# Fitting a minibinder to a Streptomyces anti-sigma factor antagonist

A phenylalanine sits in a loop of an anti-sigma factor antagonist from a Streptomyces species, offering its ring to a binding partner. The site also includes acidic loop residues and a helical patch bearing arginine, leucine and methionine. This protein is our target, and we start with a helical minibinder of 68 residues. All structures and binding outcomes here are computed rather than measured.

Target sequence: MGCIEDLERGEQGVTDDVQRRVVHVGGEMDVDRAPMLRHALHTAITEPGGPAEIVVDLSDLSFCDSSGLSVLVNARPTAAEHGRRISLRNPQPQFRRLLEMSGADALFPITDS

Starting binder: MRKEFKEFFGDFREPIEKHIKKGRFEKAQNIINSLIFLASKVPLGDEEKKEAYDLFIDLFERILKENQ

The binder surrounds that phenylalanine, target F63, with F12 and P15 from helix 1 and I31 from helix 2. Binder F5, F8, L38 and V42 cover the hydrophobic patch at target L98 and M101. Charges pair up too: binder E7 and D11 with target R97, binder K18 with target E28, and binder K27 with target D30 and D32.

Each trial mutates the template, meaning the best binder so far. Mutations always refer to binder positions.

## Trial 1: D11T/F12L

My guess from the modelling is that D11T/F12L weakens binding greatly. In helix 1, binder D11 rests against target Q94 and forms a salt bridge with R97, while binder F12 lies against target F63 and D65. The variant cannot be placed reliably. Losing the charge, the ring or both could explain that, and the template stays.

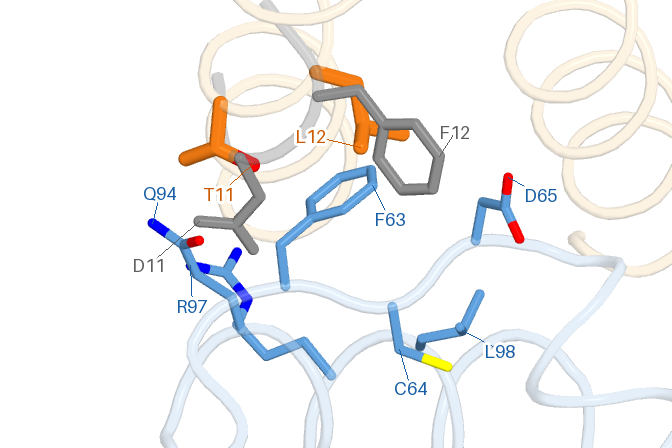
D11T and F12L, with old side chains in gray, new ones in orange, and target residues including F63, D65, Q94 and R97 in blue. Throughout, dashed lines are the polar contacts of just the one model drawn; some don't hold up in repeat predictions, and the text doesn't count them.

## Trial 2: D11T/P15I/K18R

D11T/P15I/K18R goes down as a predicted worse binder. Along helix 1, I15 keeps the contact with target F63, and R18 keeps the salt bridge to target E28. T11 still meets target Q94 but loses the bridge to R97, and binder F8 replaces E7 in packing against that arginine. The missing charge pair is a plausible cause, though it is not isolated. All three mutations are dropped.

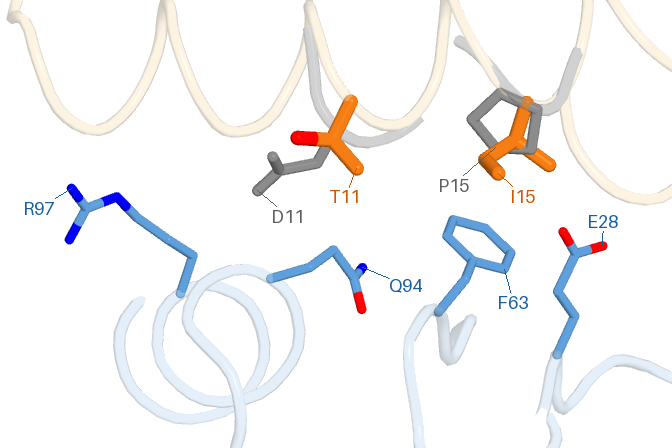
D11T and P15I with target E28, F63, Q94 and R97.

## Trial 3: F5Y/F12Y

Bottom line on F5Y/F12Y: much poorer predicted binding. In the template, F5 contacts target M101, and F12 contacts target F63 and D65. Each ring gains only a hydroxyl, yet no dependable binding pose emerges. Burying a hydroxyl without a partner can be costly, but this pair cannot show which position objects. The template stands.

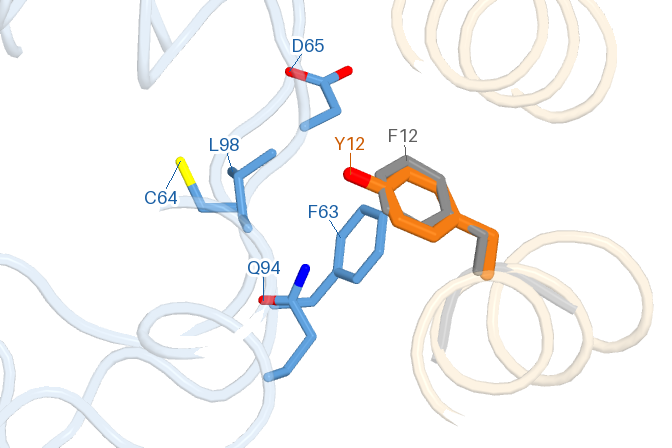
F12Y among target F63, C64, D65, Q94 and L98.

## Trial 4: H19Y/F37L

H19Y/F37L against the template: a large predicted advantage to the template, which we keep. Binder H19 in helix 1 hydrogen-bonds to target E28, and binder F37 in helix 2 covers target S66. The variant's placement is uncertain. Tyrosine may be too long to reproduce the hydrogen bond, and leucine offers less surface than phenylalanine.

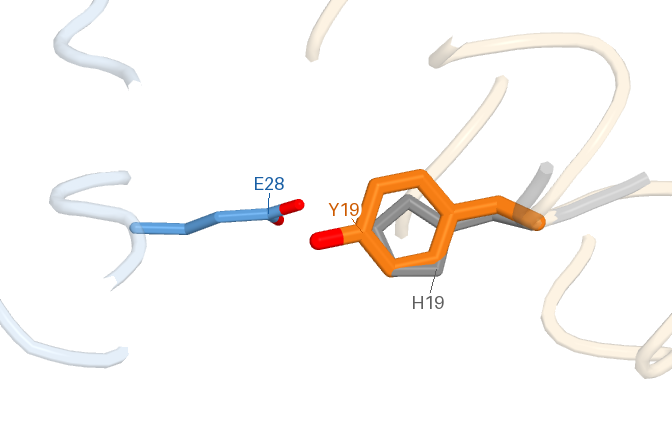
H19Y near target E28, with the variant overlaid on the template's pose.

## Trial 5: E4W/V42F

When E4W/V42F enters the template, predicted binding is sharply weakened. Binder E4 in helix 1 has no steady partner, whereas W4 reaches target E100. At loop position 42, phenylalanine touches target M101 just as valine does. These contacts do not explain the loss, and the pair is discarded.

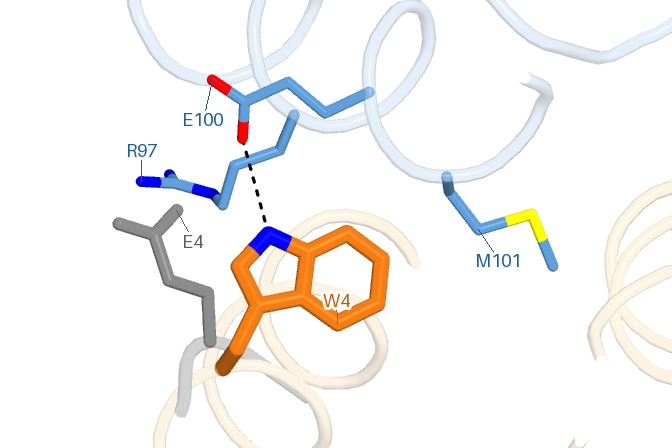
E4W beside target R97, E100 and M101.

## Trial 6: F8W/D11G/L38A

Binding-wise, F8W/D11G/L38A is predicted to be badly impaired. Binder F8 lies across target L98 and M101, binder D11 pairs with target R97, and binder L38 spans target S66 and L98. The variant enlarges the first, removes the second's side chain and trims the third, leaving no trustworthy pose. Glycine may also loosen helix 1. Nothing carries forward.

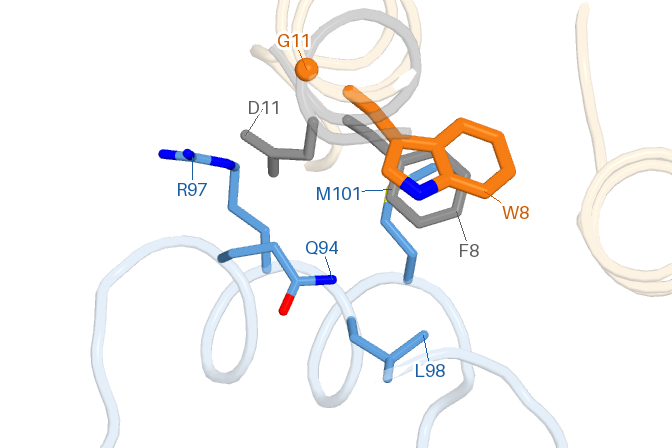
F8W and D11G overlaid on the template's pose, with target Q94, R97, L98 and M101.

## Trial 7: L44P/F56Y

I expect L44P/F56Y to weaken binding severely. Neither binder L44, in a loop, nor F56, in helix 3, steadily touches the target, yet the variant has no reliable placement. Contacts offer no explanation, although an effect on the binder's own fold is possible. The template is unchanged.

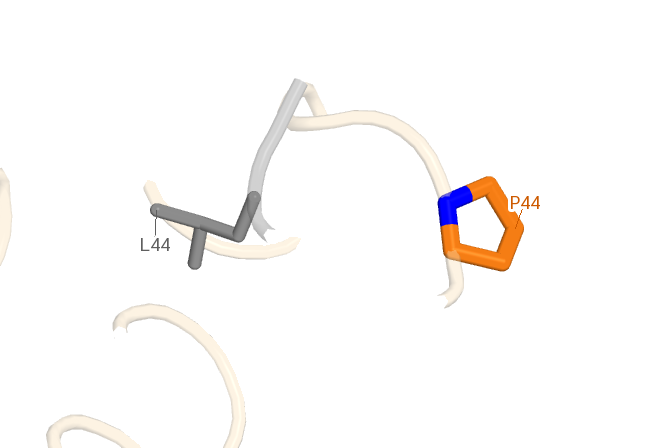
L44P overlaid on the template's pose, with no target residue close enough to draw.

## Trial 8: E4L/D11Y/L38A

The prediction marks E4L/D11Y/L38A as probably a far worse binder. Binder E4 has no steady contact to lose, but D11Y removes the charge facing target R97, and L38A shortens the side chain reaching target S66 and L98. Either could contribute to the lack of a settled pose. We keep the template.

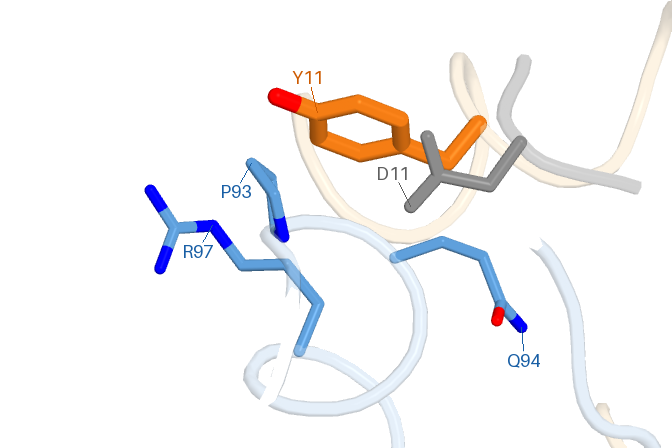
D11Y beside target P93, Q94 and R97.

## Trial 9: S34D/L38F

The bottom line for S34D/L38F is far poorer computed binding. In helix 2, binder S34 sits against target D65 and hydrogen-bonds to both the backbone and side chain of target S66. Aspartate would bring a negative charge next to D65, while phenylalanine might crowd the space that binder L38 fills. With no reliable pose, both remain inferences. Neither mutation is kept.

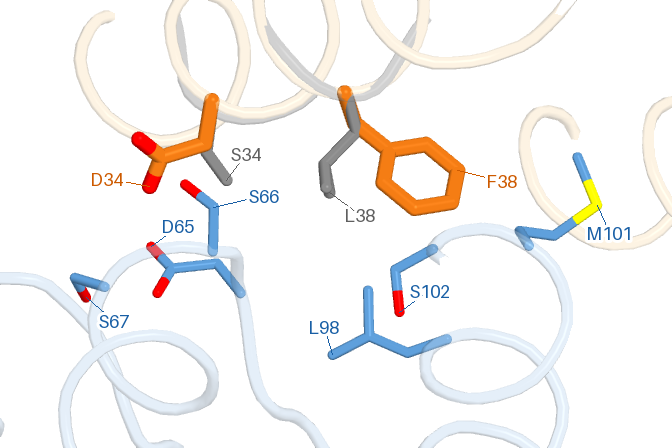
S34D and L38F overlaid on the template's pose, near target D65, S66, L98 and M101.

## Trial 10: H19N/S34R

Between H19N/S34R and the template, predicted binding strongly favors the template, so it stays. The variant finds no convincing position on the target. Asparagine may fall short of target E28, which binder H19 reaches. Arginine might complement target D65 in charge, but is probably too bulky for the close hydrogen bonding of binder S34.

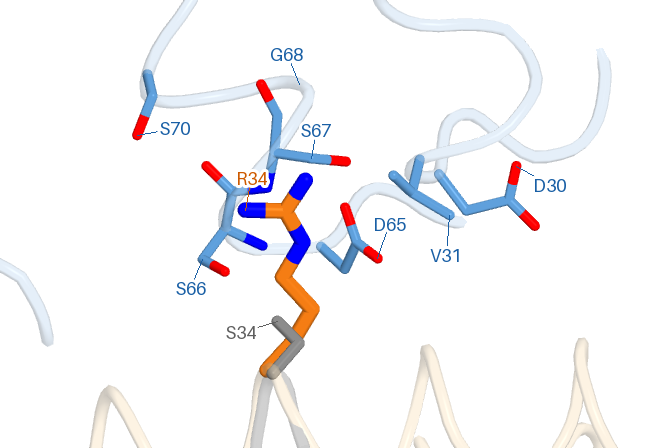
S34R overlaid on the template's pose, among target residues including D30, V31, D65 and S66.

## Trial 11: F5L/L38Q

With F5L/L38Q introduced, modelled binding is weakened. The partners stay the same: binder L5 meets target M101, and binder Q38 meets target S66 and L98. The contacts may simply be poorer, since leucine is smaller than phenylalanine and a polar amide is an awkward neighbor for target L98. The pair is set aside.

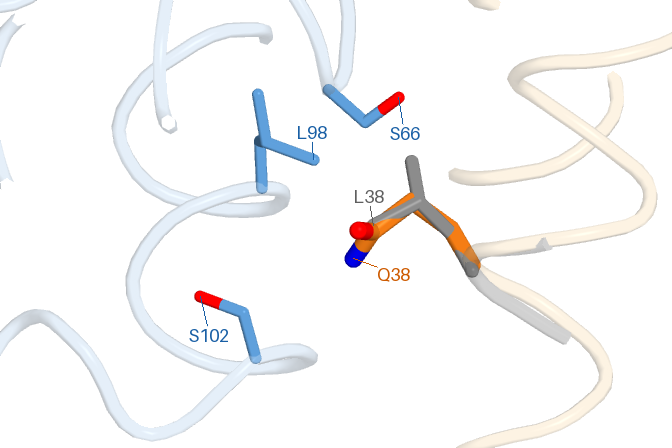
L38Q with target S66, L98 and S102.

## Trial 12: F5Y/F37Y

In binding terms, F5Y/F37Y is computed to be heavily impaired. Hydroxyls are added to the binder rings facing target M101 and S66, and the pose becomes uncertain. The added size or polarity may not fit at one of these sites, but the two effects cannot be separated here. The template holds.

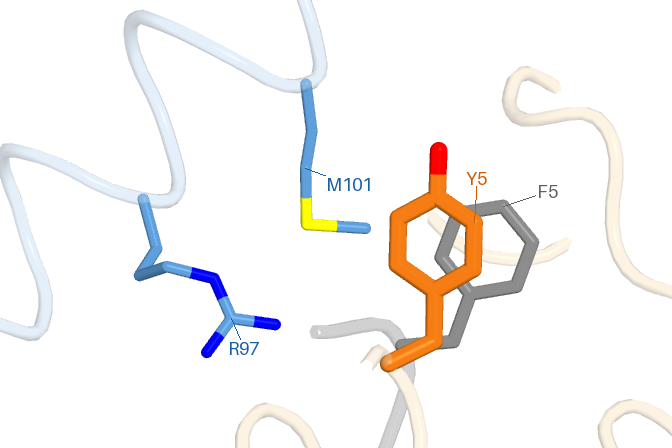
F5Y near target R97 and M101.

## Trial 13: F8L/F37L

My reading of the prediction is that F8L/F37L weakens binding. Binder L8 still reaches target L98 and M101, but binder L37 only grazes target S66, and neighboring L38 loses its contact with that serine. This suggests the ring at position 37 helps seat helix 2, although F8L may share the cost. Both are dropped.

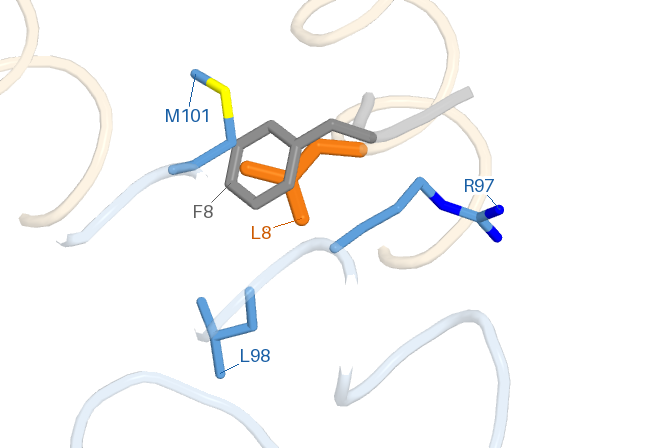
F8L beside target R97, L98 and M101.

## Trial 14: F8W/S34R/V42M

F8W/S34R/V42M is, by prediction, probably a much worse binder. All three side chains grow: position 8 facing target L98 and M101, position 34 facing target D65 and S66, and position 42 facing target M101. No dependable pose results, perhaps through crowding or loss of the serine's hydrogen bonds. The template remains.

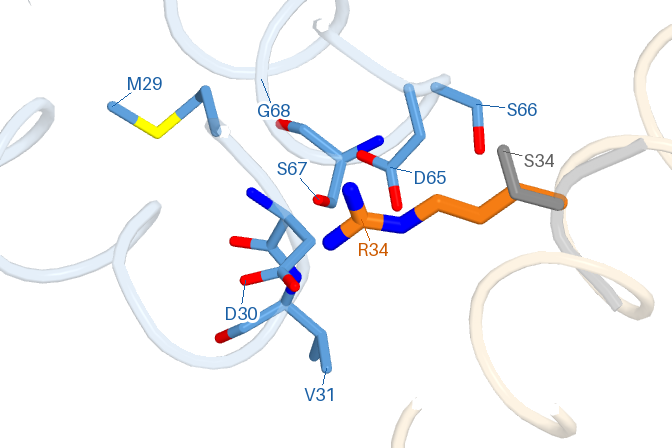
S34R overlaid on the template's pose, near target D30, V31, D65 and S66.

## Trial 15: E26Q/N33Y

Bottom line on E26Q/N33Y: improved predicted binding. Neither helix 2 position touches the target steadily, before or after, so contacts do not explain the gain. Removing a negative charge beside binder K27, which pairs with target D30 and D32, might suit that acidic loop. Both mutations join the template.

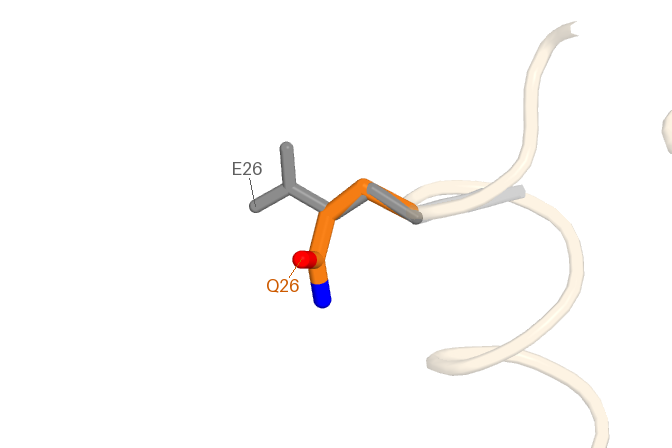
E26Q, with no target residue close enough to draw.

## Trial 16: F5A/D11T/F12E

F5A/D11T/F12E against the updated template: a wide predicted advantage to the template, which stays. Helix 1 loses the ring facing target M101 and the charge facing target R97. F12E also puts an acid where a ring meets target F63 and the already acidic D65. Any of these could account for the variant's unresolved placement.

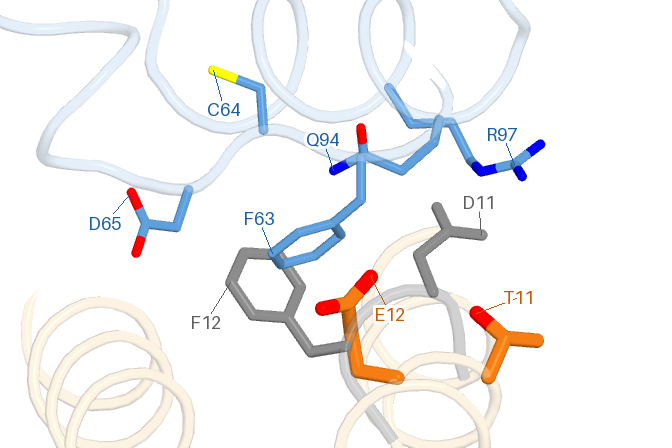
F12E and D11T overlaid on the template's pose, with target F63, D65, Q94 and R97.

## Trial 17: E4K/P15T/V42I

When E4K/P15T/V42I is introduced, predicted binding improves. Binder K4 brushes target M101, as E4 does in the current template. T15 keeps the contact with target F63 and I42 the one with target M101, while binder F5 loses its hold on M101.

The contacts show no obvious source for the gain. Replacing proline may relax helix 1, isoleucine adds a little hydrophobic surface, and lysine may suit nearby target E100. All three carry forward together.

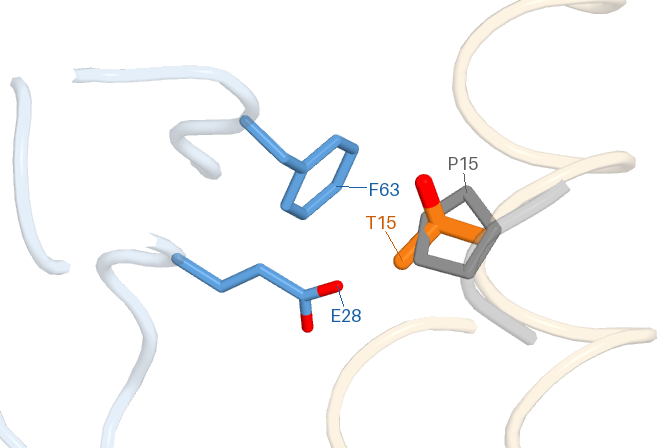
P15T with target E28 and F63.

## Trial 18: F5Y/K41L

Binding-wise, F5Y/K41L is predicted to be improved. Binder Y5 restores the contact with target M101 that F5 has lost, and binder K4 now settles against that methionine too. In helix 2, K41 has no steady partner, whereas L41 lightly touches target M101 and S102. Better enclosure of the methionine is a plausible reason, and both mutations are kept.

F5Y also appears in trials 3 and 12, so those losses may come from its companions, F12Y and F37Y, or from the different template.

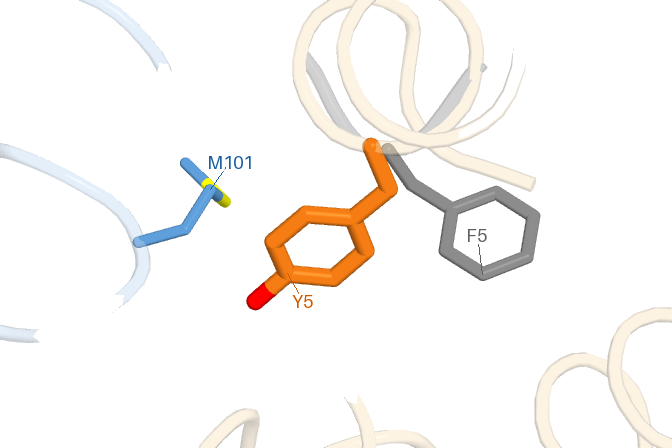
F5Y beside target M101, with the previous binder overlaid on the new pose.

## The design with E4K/F5Y/P15T/E26Q/N33Y/K41L/V42I

The best design overall comes from trial 18: MRKKYKEFFGDFRETIEKHIKKGRFQKAQNIIYSLIFLASLIPLGDEEKKEAYDLFIDLFERILKENQ

Its predicted binding is far better than the starting binder's, and its interface is modelled with confidence. The original contact network remains, and binder K4 adds a salt bridge to target E100 along with its contact to M101.

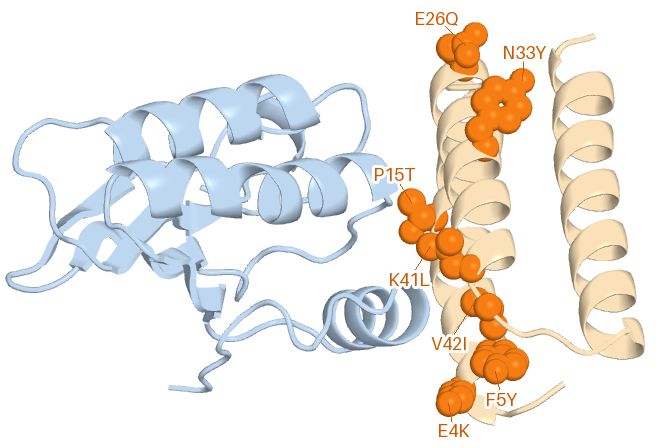
The whole final complex, with the target in pale blue, the binder in pale orange, and side chains that differ from the start as orange spheres.

## What this target wants

The predictions favor mostly hydrophobic cover over two patches. Target F63 takes binder F12 and I31, with a compact threonine at position 15. Target L98 and M101 take binder F8 and L38, with tyrosine at 5 and isoleucine at 42 around the methionine. Target S66 is best served by a small hydrogen-bonding serine at binder position 34 and a phenylalanine at 37.

Around these patches, the predictions favor complementary polar groups: acids at binder 7 and 11 for target R97, lysine at 18 and histidine at 19 for target E28, lysine at 27 for target D30 and D32, and lysine at 4 for target E100.

They disfavor removing the charge at binder 11, putting a charged residue at 34, and swapping out binder F8, F12, H19, F37 or L38, even for fairly similar residues. Because every trial combines mutations, these are patterns rather than isolated effects. The predicted gains come from designs that leave those residues intact and adjust the positions around them.